Q: A lone tyrosine sits among the charged and polar residues of this site, on a helix-turn-helix transcriptional regulator from Clostridiaceae.

The target sequence is: MNVHEKIKEIRSKKGLSTYQLAELTGISQSTISKLENEKRKVDIETLQKIADALEISIEEFFKEDTDNKKTLDDISKVAKENKIEILAAHFEGENFTQDDLEDIEEFIKFVVSRKKK

The starting antibody Fv is: VH: DVQLQESGPSLVKPSQTLSLTCSVTGDAGTRKPQSWIRKFPGNRLEYMGYVLTSPKNHYNPSLKSRISITRDTSKNQYYLDLNSVTTEDTATYYCANGFPAYWGQGTLVTVSA VL: DIVLTQSPATLSVTPGNSVSLSCRASQSVDDEFHWYQQKSHESPRLLIKYAKILASGIPSRFRGRGRGTRFRLSINSVETEDFGMYFCQQDEEGPSTFGGGTKLEIK

A model of the two together, with the target as the first chain:
């Protein structure tokens, strides 16, 4: 997770809208939105203003999070573990976003939970 | 965790000011918005406004001439004043913290002659 | 103000079946969008924040999707405690606004 995504994640945990964070930092809402969406580079001075507004140490933006990415291999493992053999053939040649992979995984788990009744 | 409790009159006459208090216990945080939200008969929700650490007014434009939201940090209390009420202000009033992540139990206020 | 339109207004379901609720915004709200549940005689509680993130203590049978103007809430294998009102909220642009709600009721 990069610094831009960390800003949004931590803002989310603090329960703030972008326009509320704008008030606390003195940075425009448009600029905060662009920073969170990687449409604008962040400098250390700006990052410090955001850290202060969020009541965190600036180091929180640089902490590693290595367990959020899903791949087609991860989805294939879930399908195989749940005895769903044809999933990979249905998705061959497709480009999937992280949102798509999350959807597929949840669908597999849903189908399996119904069968275990 | 944060606990919020509304208090105030359950009946207010038209043209008077509706005044409610929100008492907060637990860790509300100083950088989280503290807000008032109301639910009308028929299940319509309206976000009335909020306060942060700044003295700026953060009111729904539909209410901005009638509404005041203030706080007393020494008592950990937040206040809603709604002036010149009509029967259309009859609603359940909630105080809330965050976007909101935490809601009070709500208090029904009826505006009636 | 940004108008949120929820559909359907009422959704009847037998426990154990799955459902999907829709919320449409009049303009993009990106993912500054939340779902709430309100059971009879209770206050609203946060279900899903930022379109897709489960709130603390919410069962994994709840799932949110969407970005921009179209959002969905899915409930896999509805349980009897899930019946009640569901509201969407946008917080991209002040004033924050809510949808009109979907009533989830037993079939």

How do they meet?

A: All structures and outcomes here are computed predictions, not laboratory measurements. With each chain numbered sequentially, that tyrosine is target Tyr19, contacted by heavy Tyr50 and light Asp91. The heavy chain also covers target Gln20, Glu23 and Leu24, while light Asp31 and Glu32 pair with target Lys8 and Arg11.

Q: Taking this design as the parent, what does heavy Arg31→Glu do?

A: The variant scores far below the parent. In CDR-H1, the arginine rests against target Leu24, forms a salt bridge with Glu55 and hydrogen-bonds to the Asp52 backbone. Glutamate yields no reliable pose, plausibly because it brings a negative charge to an already acidic spot.

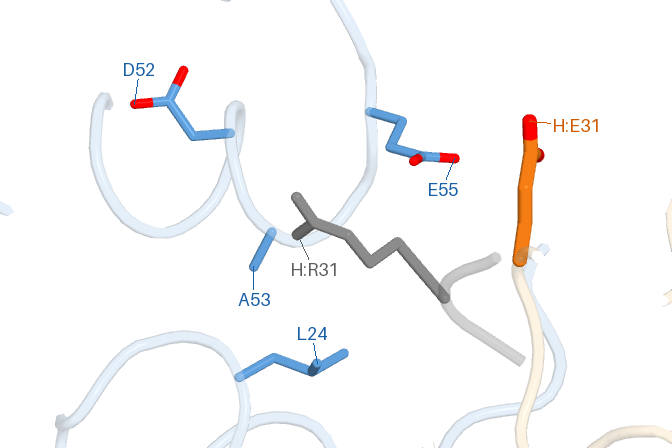
Heavy Arg31→Glu overlaid on the parent's pose, with the old side chain gray, the new one orange, and target Leu24, Asp52 and Glu55 blue. Dashes in these pictures mark polar contacts in a single prediction; the text counts only contacts that most of the models share.

Q: What about heavy Gly98→Asp, in CDR-H3?

A: It scores level with the parent and is not kept. Glycine grazes target Gly15, and aspartate only brushes Lys14 and Gly15. Elsewhere, heavy Thr53 gains a hydrogen bond to target Glu23 while heavy Thr30 loses one to target Glu55, perhaps an even trade.

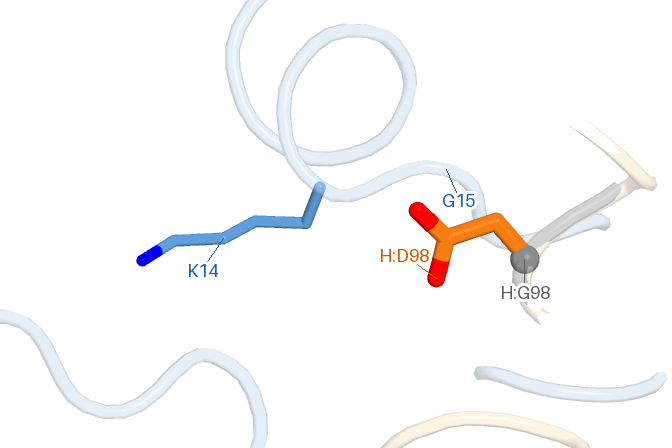
Heavy Gly98→Asp beside target Lys14 and Gly15.

Q: Suppose heavy Leu52→Pro, heavy Phe99→Trp and light Asp91→Tyr come together?

A: That variant is predicted to bind far worse. In the parent, the leucine lies against target Gln20, Glu23 and Leu24, the phenylalanine covers Gly15, and the aspartate hydrogen-bonds to Tyr19. The variant cannot be placed with confidence, and this result does not single out one mutation.

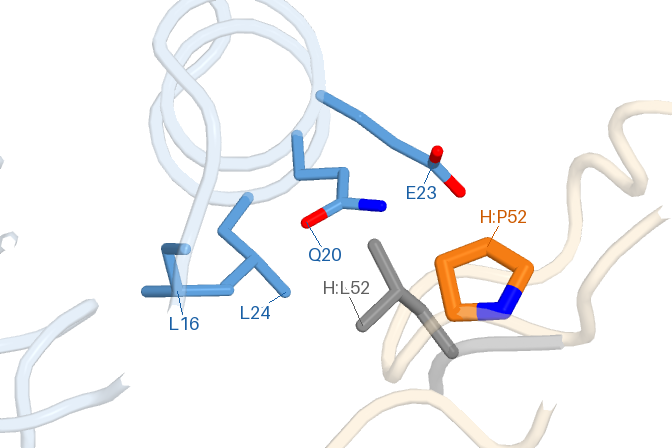
Heavy Leu52→Pro overlaid on the parent's pose, near target Gln20, Glu23 and Leu24.

Q: How does heavy His58→Met fare in CDR-H2?

A: Predicted binding hardly changes, so histidine stays. It hydrogen-bonds to target Glu23, whereas methionine finds no lasting contact. Heavy Tyr50 picks up a hydrogen bond to the same glutamate, which may compensate.

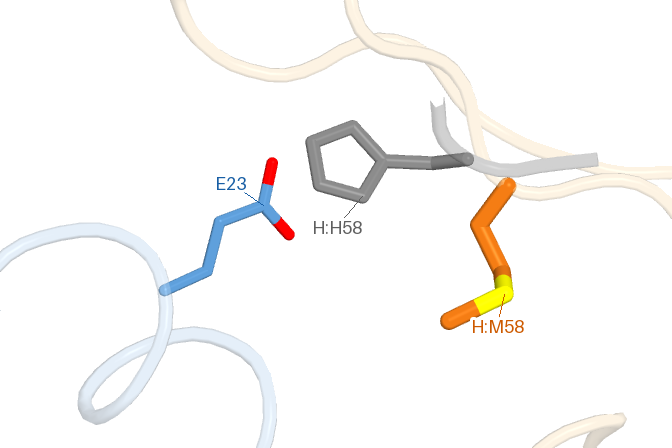
Heavy His58→Met beside target Glu23.

Q: And light Gly94→Pro, in CDR-L3?

A: This scores above the parent and is carried forward. Glycine scarcely reaches target Tyr19, but proline sits against it. Proline rings pair well with aromatic side chains and also stiffen loops, and either effect could help here.

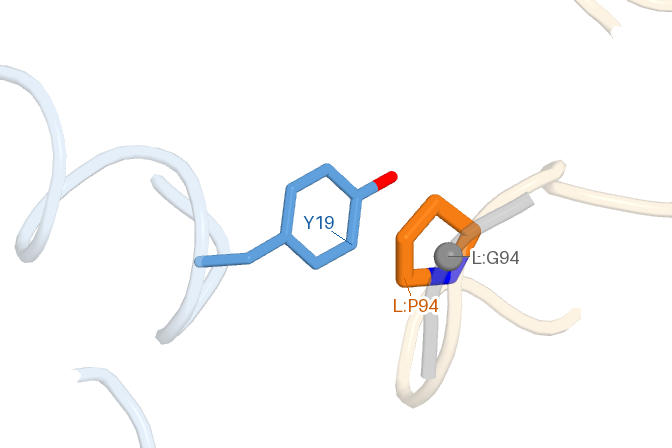
Light Gly94→Pro beside target Tyr19.

Q: What happens with light Tyr50→His, in CDR-L2?

A: The variant is predicted to bind better and becomes the parent. Tyrosine leans on target Ser12 and hydrogen-bonds to the Leu16 backbone. Histidine still leans on the serine but now hydrogen-bonds to it instead, and heavy Phe99 also reaches that serine. The smaller polar ring seems to let both chains settle around it.

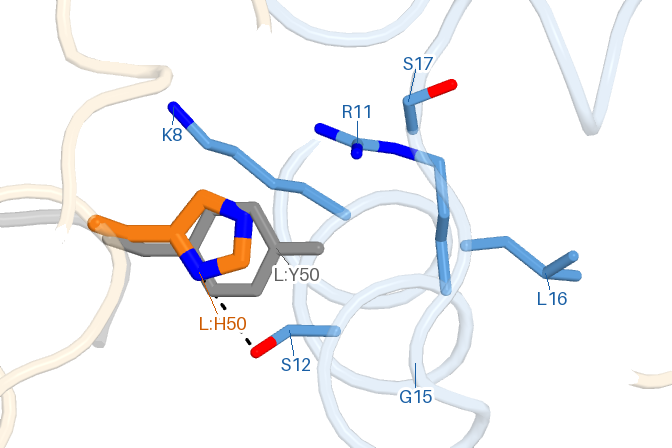
Light Tyr50→His among target Arg11, Ser12, Gly15 and Leu16.

Q: What comes of heavy Leu52→Val, in CDR-H2?

A: It falls far below the parent. Leucine spans target Gln20, Glu23 and Leu24 along one helix, while the valine variant has no dependable pose. Valine is also hydrophobic, but it is shorter and branches nearer the backbone, so reach and shape probably matter. The earlier proline variant is consistent with that.

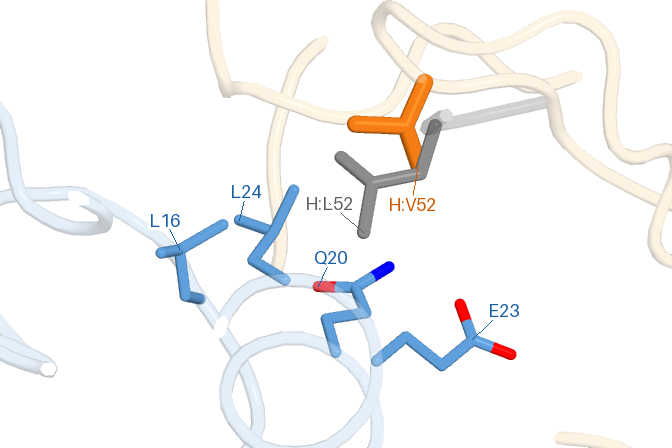
Heavy Leu52→Val near target Leu16, Gln20, Glu23 and Leu24.

Q: How about heavy His58→Tyr?

A: The two score about alike, and the parent stands. Histidine's hydrogen bond to target Glu23 disappears, and tyrosine makes no consistent contact. Among other small shifts, heavy Tyr50 again bonds to that glutamate, suggesting that the histidine is replaceable.

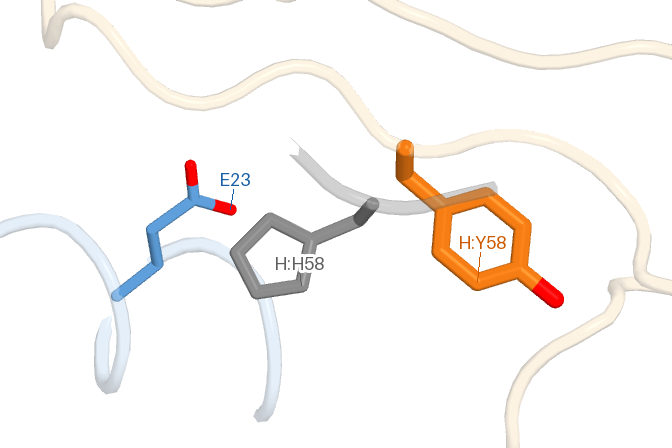
Heavy His58→Tyr beside target Glu23.

Q: What does light Asp91→Tyr do by itself?

A: Predicted binding is far worse. This CDR-L3 aspartate both touches and hydrogen-bonds to target Tyr19, whereas the new ring turns to target Ser17 and Gln20, bonding to the latter. Heavy Tyr50 also loses target Tyr19, and the light Glu92 backbone loses its bond to target Gln29. The extra bulk apparently disrupts the fit around the target's tyrosine, and the new contacts do not repay the loss.

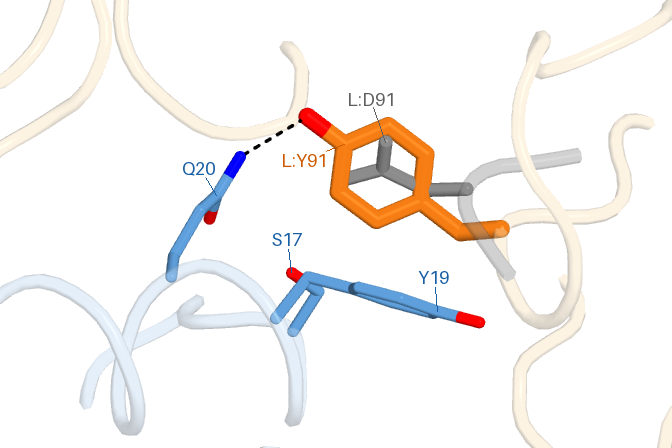
Light Asp91→Tyr with target Ser17, Tyr19 and Gln20.

Q: And heavy Tyr50→Asp, in CDR-H2?

A: It scores far below the parent. The ring lies against target Tyr19 and Gln20, while aspartate offers just a hydrogen bond to Gln20. Packing is also lost between light Asp91 and target Tyr19, and between heavy Leu52 and target Glu23. A short, charged side chain probably cannot fill this space.

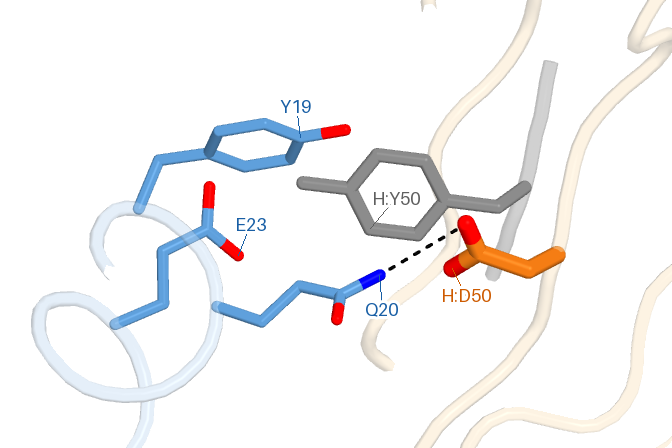
Heavy Tyr50→Asp with target Tyr19, Gln20 and Glu23.

Q: Where does light Lys52→Thr, in CDR-L2, land?

A: About even with the parent, so it is not adopted. Lysine forms a salt bridge with target Asp99, and threonine has no stable partner. That bridge lies outside the main site and appears to contribute little.

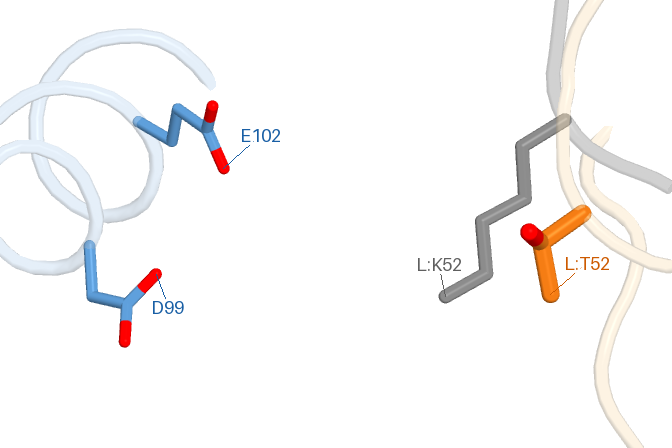
Light Lys52→Thr near target Asp99 and Glu102.

Q: What of heavy Arg31→Lys, heavy Phe99→Tyr and light Asp30→Arg combined?

A: The combination is predicted to bind worse. Lysine stays against target Leu24 and Glu55 but lacks the salt bridge. Tyrosine trades phenylalanine's packing at target Ser12 and Gly15 for Leu16, Ser17 and Gln20, plus a backbone bond to Gly15. Light Asp30 only skims target Asn37, while arginine there approaches the positive target Lys8 and Arg11. Light Asp91 also loses its hydrogen bond to target Tyr19. Repulsion or that lost bond could be responsible, but the effects are mixed together.

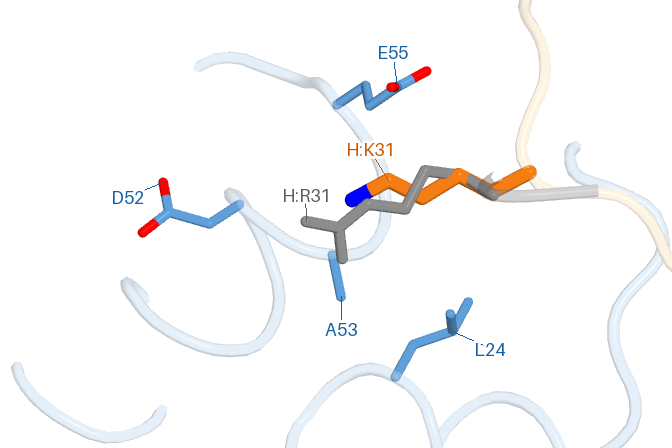
Heavy Arg31→Lys in the combined variant, near target Leu24, Asp52 and Glu55.

Q: How does heavy Tyr50→Phe compare?

A: It scores far below the parent. Both rings rest against target Tyr19 and Gln20, so the contacts do not explain the drop. Taken with the aspartate result, it suggests that this position needs the hydroxyl as well as the ring.

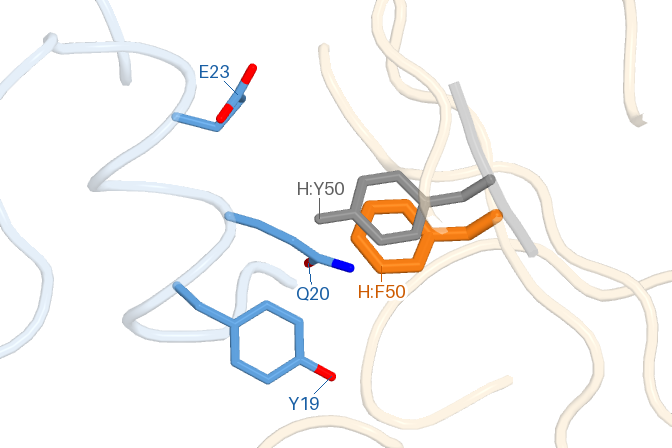
Heavy Tyr50→Phe with target Tyr19, Gln20 and Glu23.

Q: And heavy Arg31→Lys alone?

A: Predicted binding is essentially unchanged, and arginine remains. Lysine gives up the salt bridge to target Glu55 but still lies against it and Leu24, adding contact with Ala53 and a bond to the Asp52 backbone. The bridge thus looks dispensable, and the combined variant's decline probably involves its other mutations.

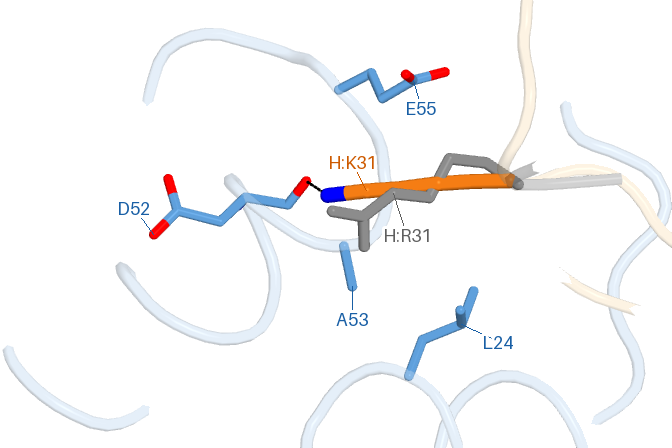
Heavy Arg31→Lys near target Leu24, Asp52, Ala53 and Glu55.

Q: What does light Asp31→Glu do in CDR-L1?

A: It roughly ties with the parent and is not retained. Either acid forms a salt bridge with target Lys8, whose flexible side chain presumably accommodates the difference in length.

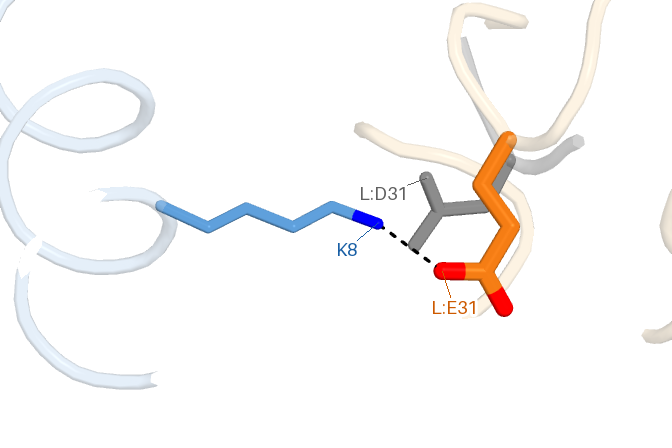
Light Asp31→Glu beside target Lys8.

Q: How about heavy Gly98→Asn?

A: The variant scores much like the parent, which keeps its glycine. Asparagine turns a glancing contact with target Gly15 into a fuller one, and heavy Pro33 reaches target Leu16. As with aspartate, there seems to be room for a side chain but little reward.

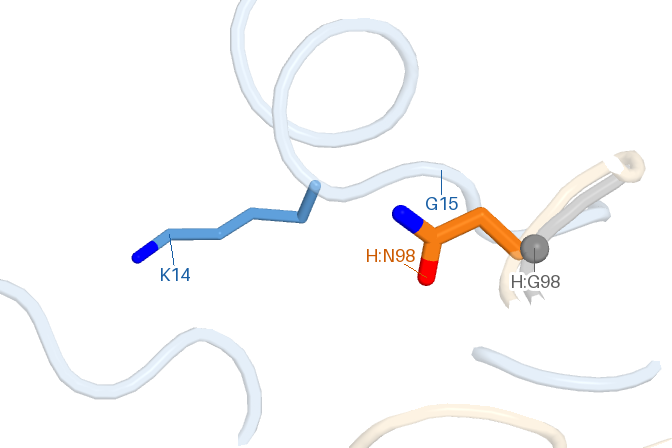
Heavy Gly98→Asn beside target Lys14 and Gly15.

Q: What happens with heavy Arg31→Met, heavy Lys32→Met and light Pro94→Gly together?

A: This variant scores above the parent and replaces it. The pose shifts, and heavy residue 31 leaves target Leu24 and Glu55 for Lys13 and Lys14. Where heavy Lys32 merely brushes target Lys14, methionine makes a backbone-to-backbone hydrogen bond with it and nestles among Lys14, Leu16, Leu54 and Glu55. Heavy Pro33 gains contact with target Gly15 and Leu16, and heavy Ser54 takes over from Thr53 in bonding to target Glu23. The restored light glycine gives up proline's packing against target Tyr19.

A flexible nonpolar side chain between the target's leucines is a plausible source of the gain, although no variant isolates either methionine.

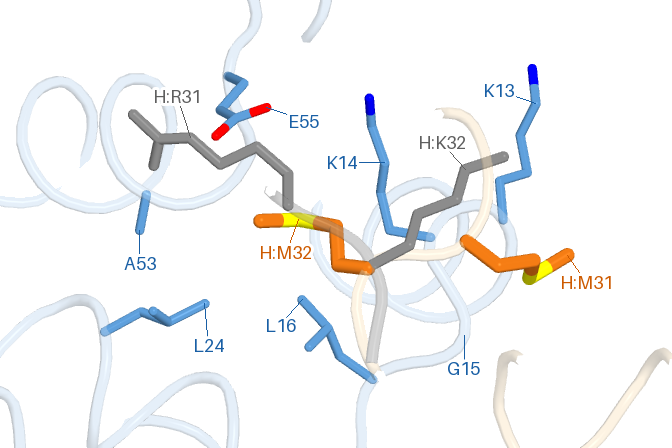
Heavy Arg31→Met and Lys32→Met, with the old binder overlaid on the new pose, near target Lys13, Lys14, Leu16 and Glu55.

Q: And heavy Met31→Arg, heavy Met32→Val and light His50→Tyr?

A: That variant is predicted to bind far worse. The pose moves again, with arginine returning to target Leu24 and its salt bridge with Glu55. Valine hardly reaches target Lys14, losing methionine's backbone bond and its contacts with the leucines. Light Tyr50 touches target Ser12 without histidine's hydrogen bond. The blame cannot be divided, but the restored bridge evidently does not offset the other changes.

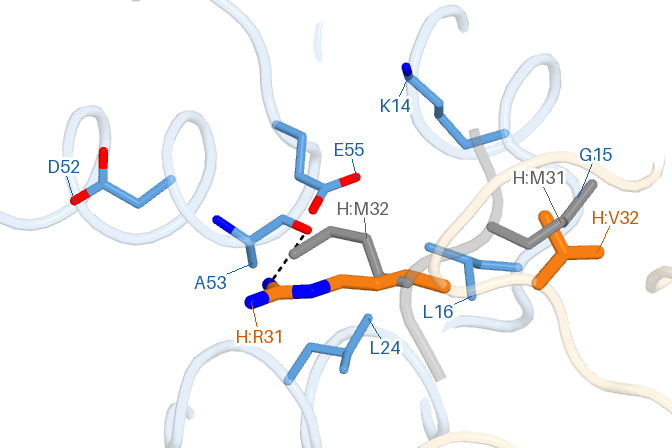
Heavy Met31→Arg and Met32→Val near target Lys14, Leu16, Leu24 and Glu55.

Q: Which design comes out best overall?

A: The one carrying heavy Arg31→Met, heavy Lys32→Met and light Tyr50→His, with light residue 94 back at glycine. It scores far above the starting design, and its interface is predicted with confidence.

Its sequence is: VH: DVQLQESGPSLVKPSQTLSLTCSVTGDAGTMMPQSWIRKFPGNRLEYMGYVLTSPKNHYNPSLKSRISITRDTSKNQYYLDLNSVTTEDTATYYCANGFPAYWGQGTLVTVSA VL: DIVLTQSPATLSVTPGNSVSLSCRASQSVDDEFHWYQQKSHESPRLLIKHAKILASGIPSRFRGRGRGTRFRLSINSVETEDFGMYFCQQDEEGPSTFGGGTKLEIK

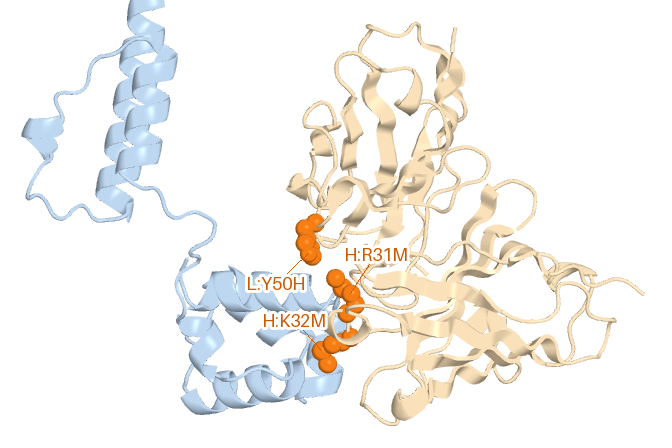
The whole final complex, with the target pale blue, the binder pale orange and side chains that differ from the start as orange spheres.

Q: So what does this target want from a binder?

A: Around target Tyr19, Gln20 and Leu24, the predictions favor tyrosine at heavy 50, a full-length leucine at heavy 52 and a small hydrogen-bonding aspartate at light 91. They favor histidine at light 50 for target Ser12, and the methionine pair at heavy 31 and 32, with the latter reaching target Leu16 and Leu54. Acids at light 31 and 32 complement target Lys8 and Arg11. Proline at light 94 helps in an earlier parent, though the best design does without it, and heavy 58, heavy 98 and light 52 tolerate the substitutions tried.

The predictions disfavor an acid at heavy 31, a shorter side chain at heavy 52, a bulky ring at light 91 and even the loss of the hydroxyl at heavy 50. More tentatively, they argue against positive charge beside target Lys8 and Arg11.